The target is the transcriptional regulatory protein ZraR from Bacteroidales.

Target sequence: MILIVDDDNAVRMALSLALERAGFEPLAVGNEAEALDAVRSGRVELVILDMNLTLSTTGRQGVEVLRKIRILQPDVPVIMITAWGTIPLAVETMNYGAADFVTKPWSNADVIAKIKKALARSSEQKARTCNDKTLEEIEADTIREVLRRCGGNLSEASKQLGITRQSLYRRIEKFKL

Starting binder: MSEEEEKEIEELVDAFVELMARRYKIKNKRILERIRKELYEFLRRNPEFAPVFREIVEDYRAQ

Predicted structure:
């Protein structure tokens, strides 16, 4: 299932029809709460995420939702969709683990190609198992798992990890979680 | 916006709403009119999106 997160009904309708035409199963939602609920279900295999989920044009909410999705389901690729005014921030989200980005207005063929590419890469990475983890990788994986169990609640996660909330924030940034 | 551009948007919206109604078997006229208004207002404010919607309509017709 491909999750579409955009507060604009016209965008949700267009993307849903384009994905259905290409043989994908879309689920379109208009806000962060619905997006996170869908991701928690475990049925979402890719997310298309708008940089601007509110009337705000800064793109900050899209970055926050990306971070939360990456914590909840790190194996689910996220493609950012952005207006020209937020392209620099969308490029920066690649450093935060976004799989790709698409500009608005989009080419339907381009969106579909990027979905297929991201799904293929995700399948390959799941097939590659690495048993030789460094201490840093073990720490990052442990933090990610605790955050997942706590539903992203940083206060509860810091308690379970036995560290301060400030220390947890620092590690989240260090490991780009 | 010119009258020509408004007419093109209306025609595109009509085609897209017809596609939606046929695809999702929407019979409720109130729902279809709401979709029409939302799409028309979106495309009037964002005419650069018209090619995206037009391509979708054409793709489904070429099926």
């Amino acid at each position: 299932m491909i999750l579409i997160v955009d507060d604009d009904n016209a965008v949700r309708m267009a993307l849903s029809l384009a994905l259905e035409r290409a043989g994908f199963e879309p689920l379109a939602v208009g806000n962060e709460a619905e997006a996170l609920d869908a991701v928690r279900s475990g049925r979402v295999e890719l997310v298309i995420l708008d940089m601007n989920l509110t009337l705000s044009t800064t793109g900050r909410q899209g970055v926050e939702v990306l971070r939360k999705i990456r914590i909840l389901q790190p194996d689910v690729p996220v493609i950012m969709i952005t207006a020209w005014g937020t392209i620099p921030l969308a490029v920066e989200t690649m450093n935060y683990g976004a799989a790709d980005f698409v500009t608005k207005p989009w080419s339907n063929a381009d969106v579909i190609a990027k979905i297929k590419k991201a799904l293929a890469r995700s399948s390959e990475q799941k097939a590659r198992t690495c048993n030789d983890k460094t201490l840093e990788e073990i720490e990052a994986d442990t933090i990610r798992e605790v955050l997942r169990r706590c539903g992203g609640n940083l206060s509860e996660a810091s308690k379970q990890l036995g560290i301060t909330r400030q220390s947890l924030y620092r590690r989240i940034e260090k490991f780009k979680l | 916006m010119s009258e020509e551009e408004e007419k093109e948007i209306e025609e595109l919206v009509d085609a897209f709403v017809e596609l939606m109604a046929r695809r999702y078997k929407i019979k409720n006229k109130r729902i279809l009119e709401r979709i029409r208004k939302e799409l028309y207002e979106f495309l009037r404010r964002n005419p650069e999106f018209a090619p995206v919607f037009r391509e979708i309509v054409e793709d489904y017709r070429a099926q």

Every structure and binding outcome here was computed, not measured.

## Round 1: Met20

Computationally, the binder carrying Met20 to Tyr bound more favorably than the starting design, and the change was kept. Both side chains, on helix 1, lay against the target's Met13 and Leu17, but the broader ring may have covered that hydrophobic patch better. Nearby, the binder's Phe16 also reached target Ala14, and its Arg23 reached target Leu17.

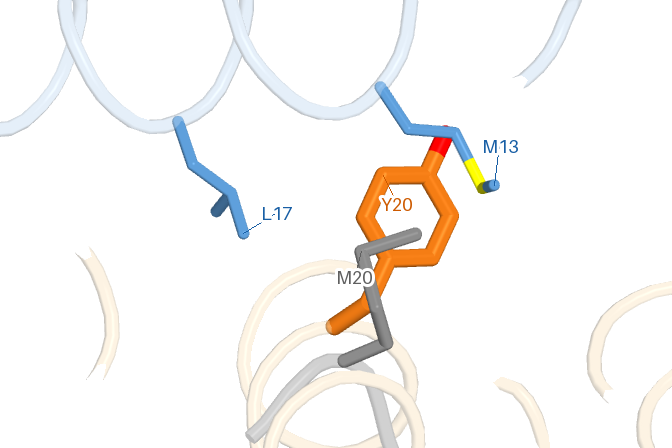
Met20 to Tyr, with the old side chain in gray, the new one in orange, and target Met13 and Leu17 in blue. Here and below, any dashes link polar atoms that lie close in one sampled model; some don't hold up in repeat predictions, and the text doesn't count them.

## Round 2: Phe42, Val52, Asp59

In our computational screen, combining Phe42 to Met, Val52 to Gly and Asp59 to Ala was predicted to weaken binding greatly. Phe42 on helix 2 had covered target Asp8, Ala10 and Val11. On helix 3, Val52 had touched target Trp106, and Asp59 had formed a salt bridge with target Arg21. The variant could not be placed reliably, perhaps because it gave up both packing and a charge pair.

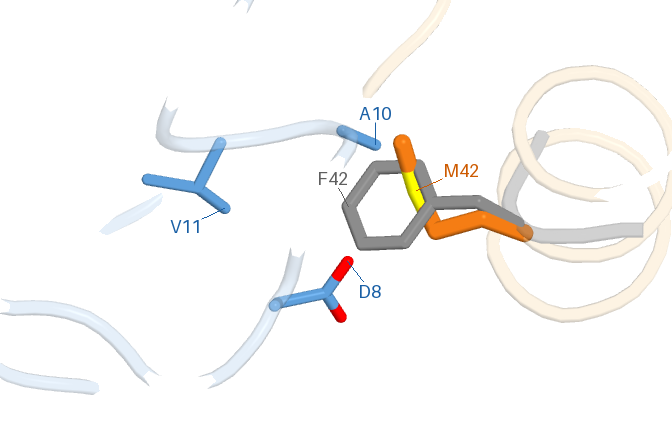
Phe42 to Met, overlaid on the earlier pose beside target Asp8, Ala10 and Val11.

## Round 3: Tyr24, Leu39, Glu55

The variant with Tyr24 to Phe, Leu39 to Lys and Glu55 to Asp showed sharply reduced predicted binding, with no dependable model of the complex. Phenylalanine lacks the hydroxyl that had hydrogen-bonded to target Glu20, and lysine put a charge where leucine had grazed the target's nonpolar Ala10 and Met13. Aspartate shortened a side chain bonded to target Asn108. Their effects could not be separated.

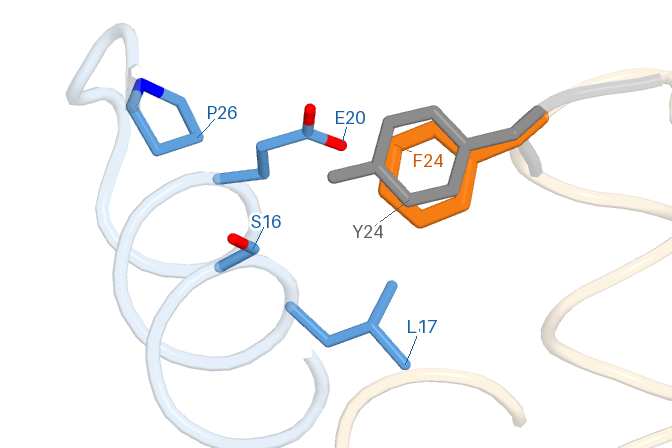
Tyr24 to Phe, overlaid on the earlier pose near target Ser16, Leu17, Glu20 and Pro26.

## Round 4: Phe16, Arg23, Glu48

With Phe16 to Ile, Arg23 to Ala and Glu48 to Leu installed, the binder was expected to roughly equal the best design so far, and none was kept. Ile16 held target Leu17 but lost Met13 and Ala14, Ala23 gave up a salt bridge to target Glu20, and Leu48 only brushed target Pro105. New contacts from binder Tyr24 to target Ser16 and from binder Glu55 to target Asn108 may have compensated.

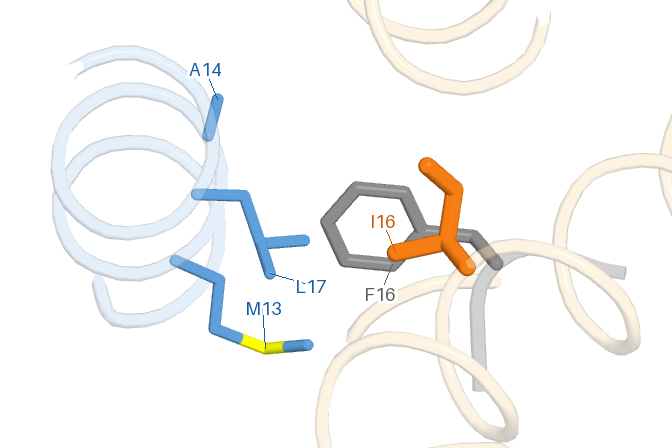
Phe16 to Ile beside target Met13, Ala14 and Leu17.

## Round 5: Glu38, Val52, Asp59

Computationally, the binder carrying Glu38 to Leu, Val52 to Trp and Asp59 to Ser bound far less favorably than the best design so far. Leucine could not keep Glu38's hydrogen bond to target Asn9, serine lacked the charge to pair with target Arg21, and tryptophan may have crowded target Trp106. Without a trustworthy pose, the cause remained uncertain.

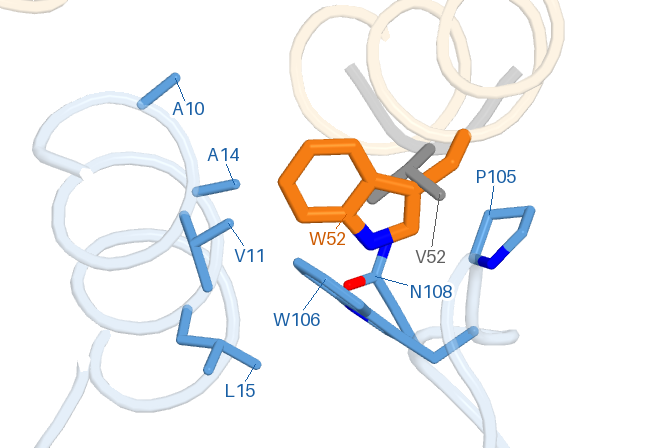
Val52 to Trp, overlaid on the earlier pose near target residues including Pro105, Trp106 and Asn108.

## Round 6: Phe16, Leu19, Ile35

Together, Phe16 to Asn, Leu19 to Tyr and Ile35 to Gly were predicted to weaken binding severely. The original residues had formed a hydrophobic cover over target Met13, Ala14 and Leu17. A polar amide, a bulkier ring and a helix-destabilizing glycine plausibly disrupted it, though no clear bound structure emerged.

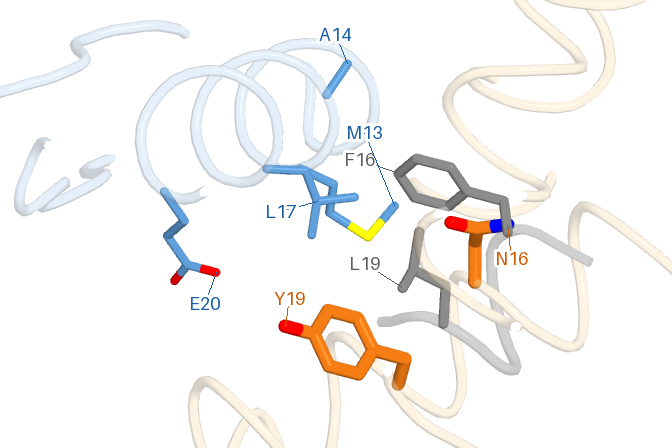
Phe16 to Asn and Leu19 to Tyr, with target Met13, Ala14, Leu17 and Glu20.

## Round 7: Tyr60

The Tyr60 to Trp variant showed greatly reduced predicted binding. Near the end of helix 3, tyrosine had rested against target Leu17 and Arg21 and hydrogen-bonded to their backbones. The larger indole may have fitted poorly in this version of the binder, but its placement was too uncertain to tell.

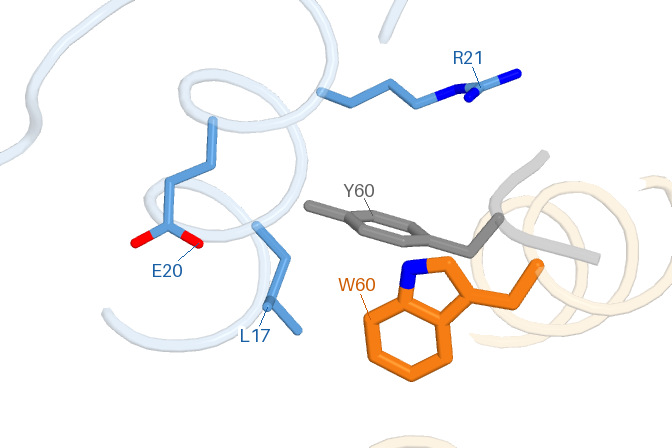
Tyr60 to Trp beside target Leu17, Glu20 and Arg21.

## Round 8: Phe49

With Phe49 to Met installed, the binder was predicted to be about equivalent, and the change was not kept. Methionine on helix 3 preserved the packing against target Lys104, Pro105 and Trp106, suggesting that this spot did not require an aromatic ring.

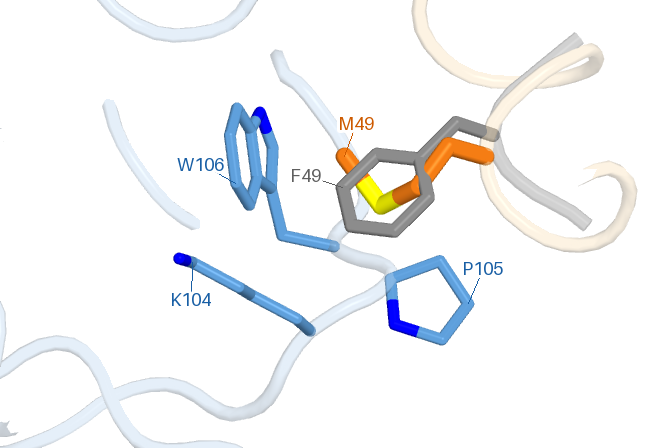
Phe49 to Met beside target Lys104, Pro105 and Trp106.

## Round 9: Leu19, Val52, Tyr60

Computationally, the binder carrying Leu19 to Arg, Val52 to Ala and Tyr60 to Trp bound far less favorably than the best design so far, and its position was unresolved. Arginine put a charge where leucine had met target Leu17, and alanine offered target Trp106 less surface. Trp60 had already been costly alone, so neither could be singled out.

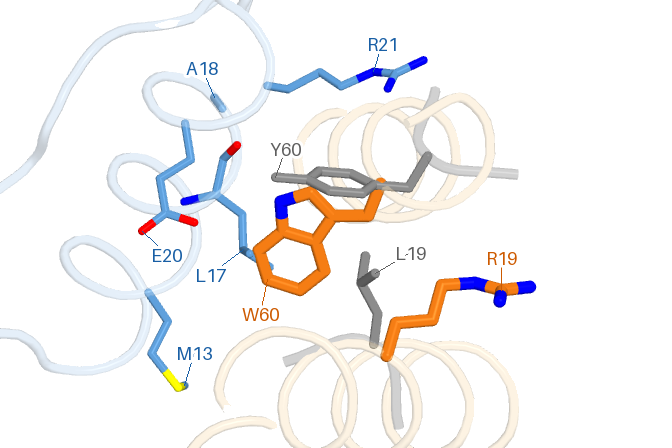
Tyr60 to Trp and Leu19 to Arg, overlaid on the earlier pose around target Leu17, Glu20 and Arg21.

## Round 10: Leu19

In our screen, Leu19 to Met was predicted to weaken binding substantially. This helix 1 position lost steady contact with target Leu17, and binder Tyr60 lost its hydrogen bond to the backbone of target Arg21. Flexible methionine may have settled less readily than branched leucine.

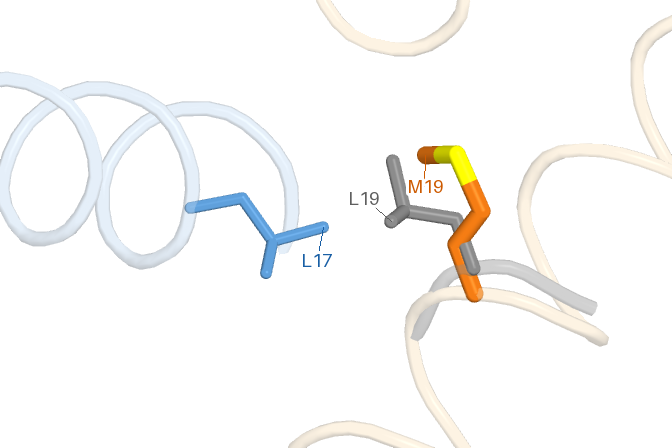
Leu19 to Met beside target Leu17.

## Round 11: Leu19, Glu55, Tyr60

The variant with Leu19 to Ile, Glu55 to Asp and Tyr60 to Trp showed improved predicted binding, and all three joined Tyr20 in the best design so far. Ile19 still touched target Leu17, and Asp55 still hydrogen-bonded to target Asn108. Trp60 lay across target Leu17, Arg21 and now Glu20, keeping the backbone hydrogen bond to Leu17 but not to Arg21. Binder Leu39 also settled against target Ala10 and Met13.

Since Trp60 alone had fared badly, one or both accompanying changes apparently helped accommodate it. The contacts did not reveal how.

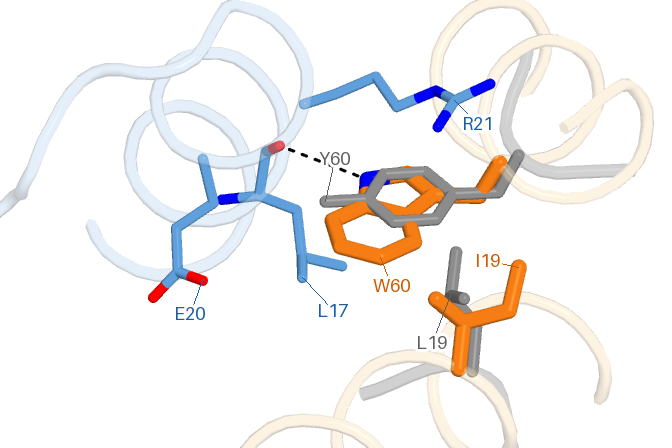
Tyr60 to Trp and Leu19 to Ile, with target Leu17, Glu20 and Arg21.

## Round 12: Tyr20

With Tyr20 to Lys installed, the binder was expected to be far inferior. Lysine kept contact with target Met13 but lost Leu17, as did the binder's Ile19 and Arg23. A slender, charged side chain probably could not replace the ring in this hydrophobic cluster.

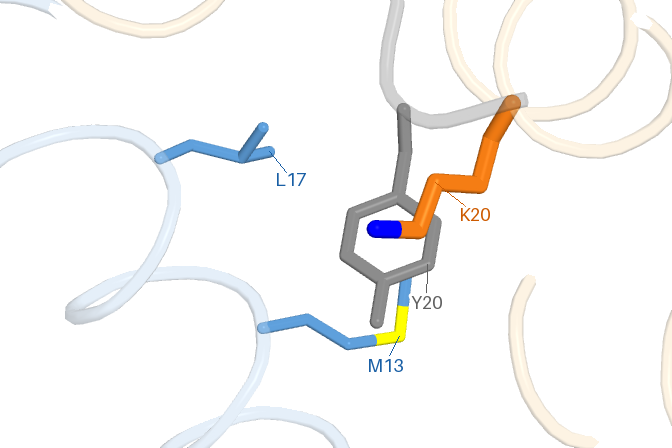
Tyr20 to Lys beside target Met13 and Leu17.

## Round 13: Glu6, Glu48, Ile56

Computationally, the binder carrying Glu6 to Leu, Glu48 to Tyr and Ile56 to Thr bound comparably to the best design so far, which stayed unchanged. Position 6 had no stable target contact either way, and Tyr48 touched target Pro105 as glutamate had. Thr56 on helix 3 kept target Leu17 and hydrogen-bonded to Asn108, but lost the target's Ala14 and Ala18.

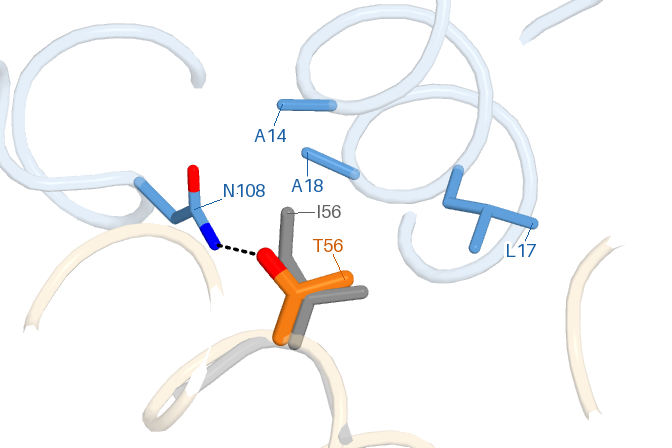
Ile56 to Thr among target Ala14, Leu17, Ala18 and Asn108.

## Round 14: Ile56

On its own, Ile56 to Thr was predicted to weaken binding greatly. The smaller, polar side chain again left target Ala14 and Ala18, and although it bonded to target Asn108, the binder's Val52 and Asp55 lost their own bonds there. The same losses had occurred in round 13, so Leu6, Tyr48 or both apparently compensated in a way the contacts did not explain.

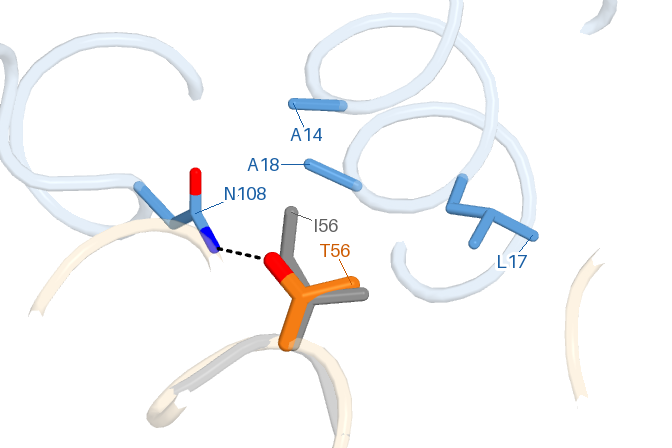
Ile56 to Thr beside target Ala14, Leu17, Ala18 and Asn108.

## Round 15: Phe42

The Phe42 to Tyr variant showed essentially unchanged predicted binding and was not kept. The ring stayed against target Asp8 and Ala10 while losing Val11, so the added hydroxyl seemed tolerated but offered no advantage.

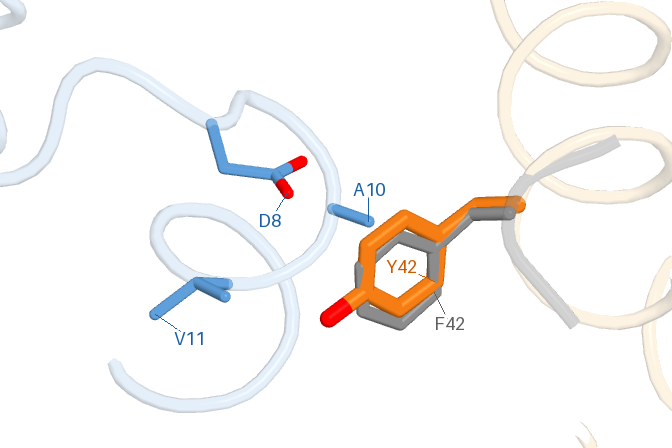
Phe42 to Tyr beside target Asp8, Ala10 and Val11.

## Round 16: Arg23

With Arg23 to Tyr installed, the binder was predicted to be about equivalent, and arginine stayed. Tyrosine on helix 1 still lay against target Leu17 and Glu20, replacing the salt bridge to Glu20 with a hydrogen bond. As in round 4, the charge pair appeared dispensable.

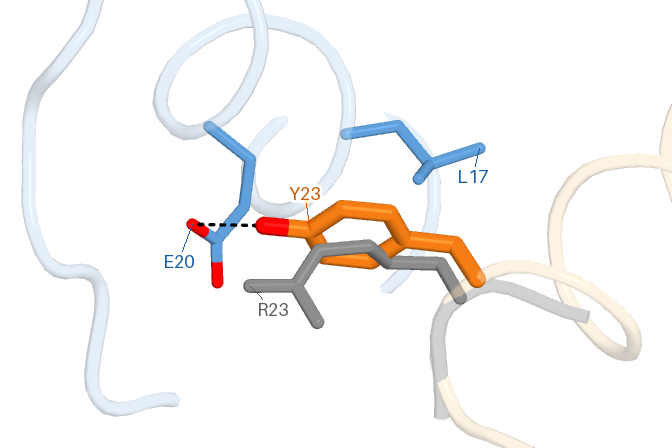
Arg23 to Tyr beside target Leu17 and Glu20.

## What the predictions favor

The best design overall came from round 11 and carried Leu19 to Ile, Met20 to Tyr, Glu55 to Asp and Tyr60 to Trp. It was predicted to bind far better than the start, with a confidently modelled interface.

Final binder: MSEEEEKEIEELVDAFVEIYARRYKIKNKRILERIRKELYEFLRRNPEFAPVFRDIVEDWRAQ

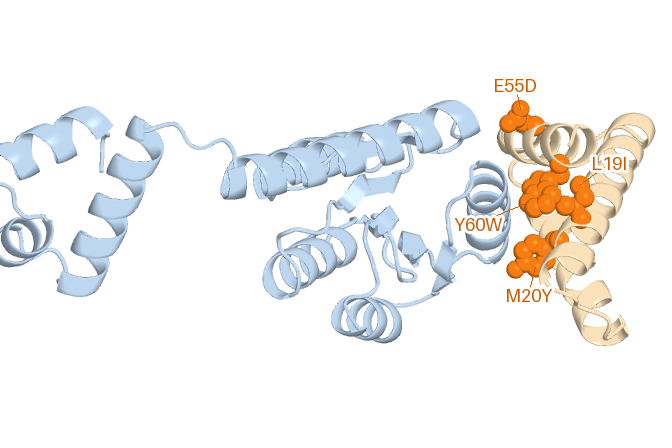
The final complex, with the target in pale blue, the binder in pale orange and the changed side chains as orange spheres.

The predictions favor hydrophobic coverage of the target helix bearing Met13, Ala14, Leu17 and Ala18. On the binder, that means a branched nonpolar residue at 19, tyrosine at 20 and isoleucine at 56. Position 60 suits an aromatic that can hydrogen-bond to the target backbone, though tryptophan was favored only alongside Ile19 and Asp55.

Around that core, binder position 42 accepted phenylalanine or tyrosine against target Asp8 and Ala10, position 49 accepted phenylalanine or methionine against target Lys104 through Trp106, and position 23 did not need its charge. The best design also retained binder Tyr24, Glu38, Val52 and Asp59, with their polar links to target Glu20, Asn9, Asn108 and Arg21 respectively, although none was changed alone.

The predictions argue against methionine at 19, lysine at 20 and threonine at 56 on its own. They also caution against assuming that a change will behave the same way alone and in combination.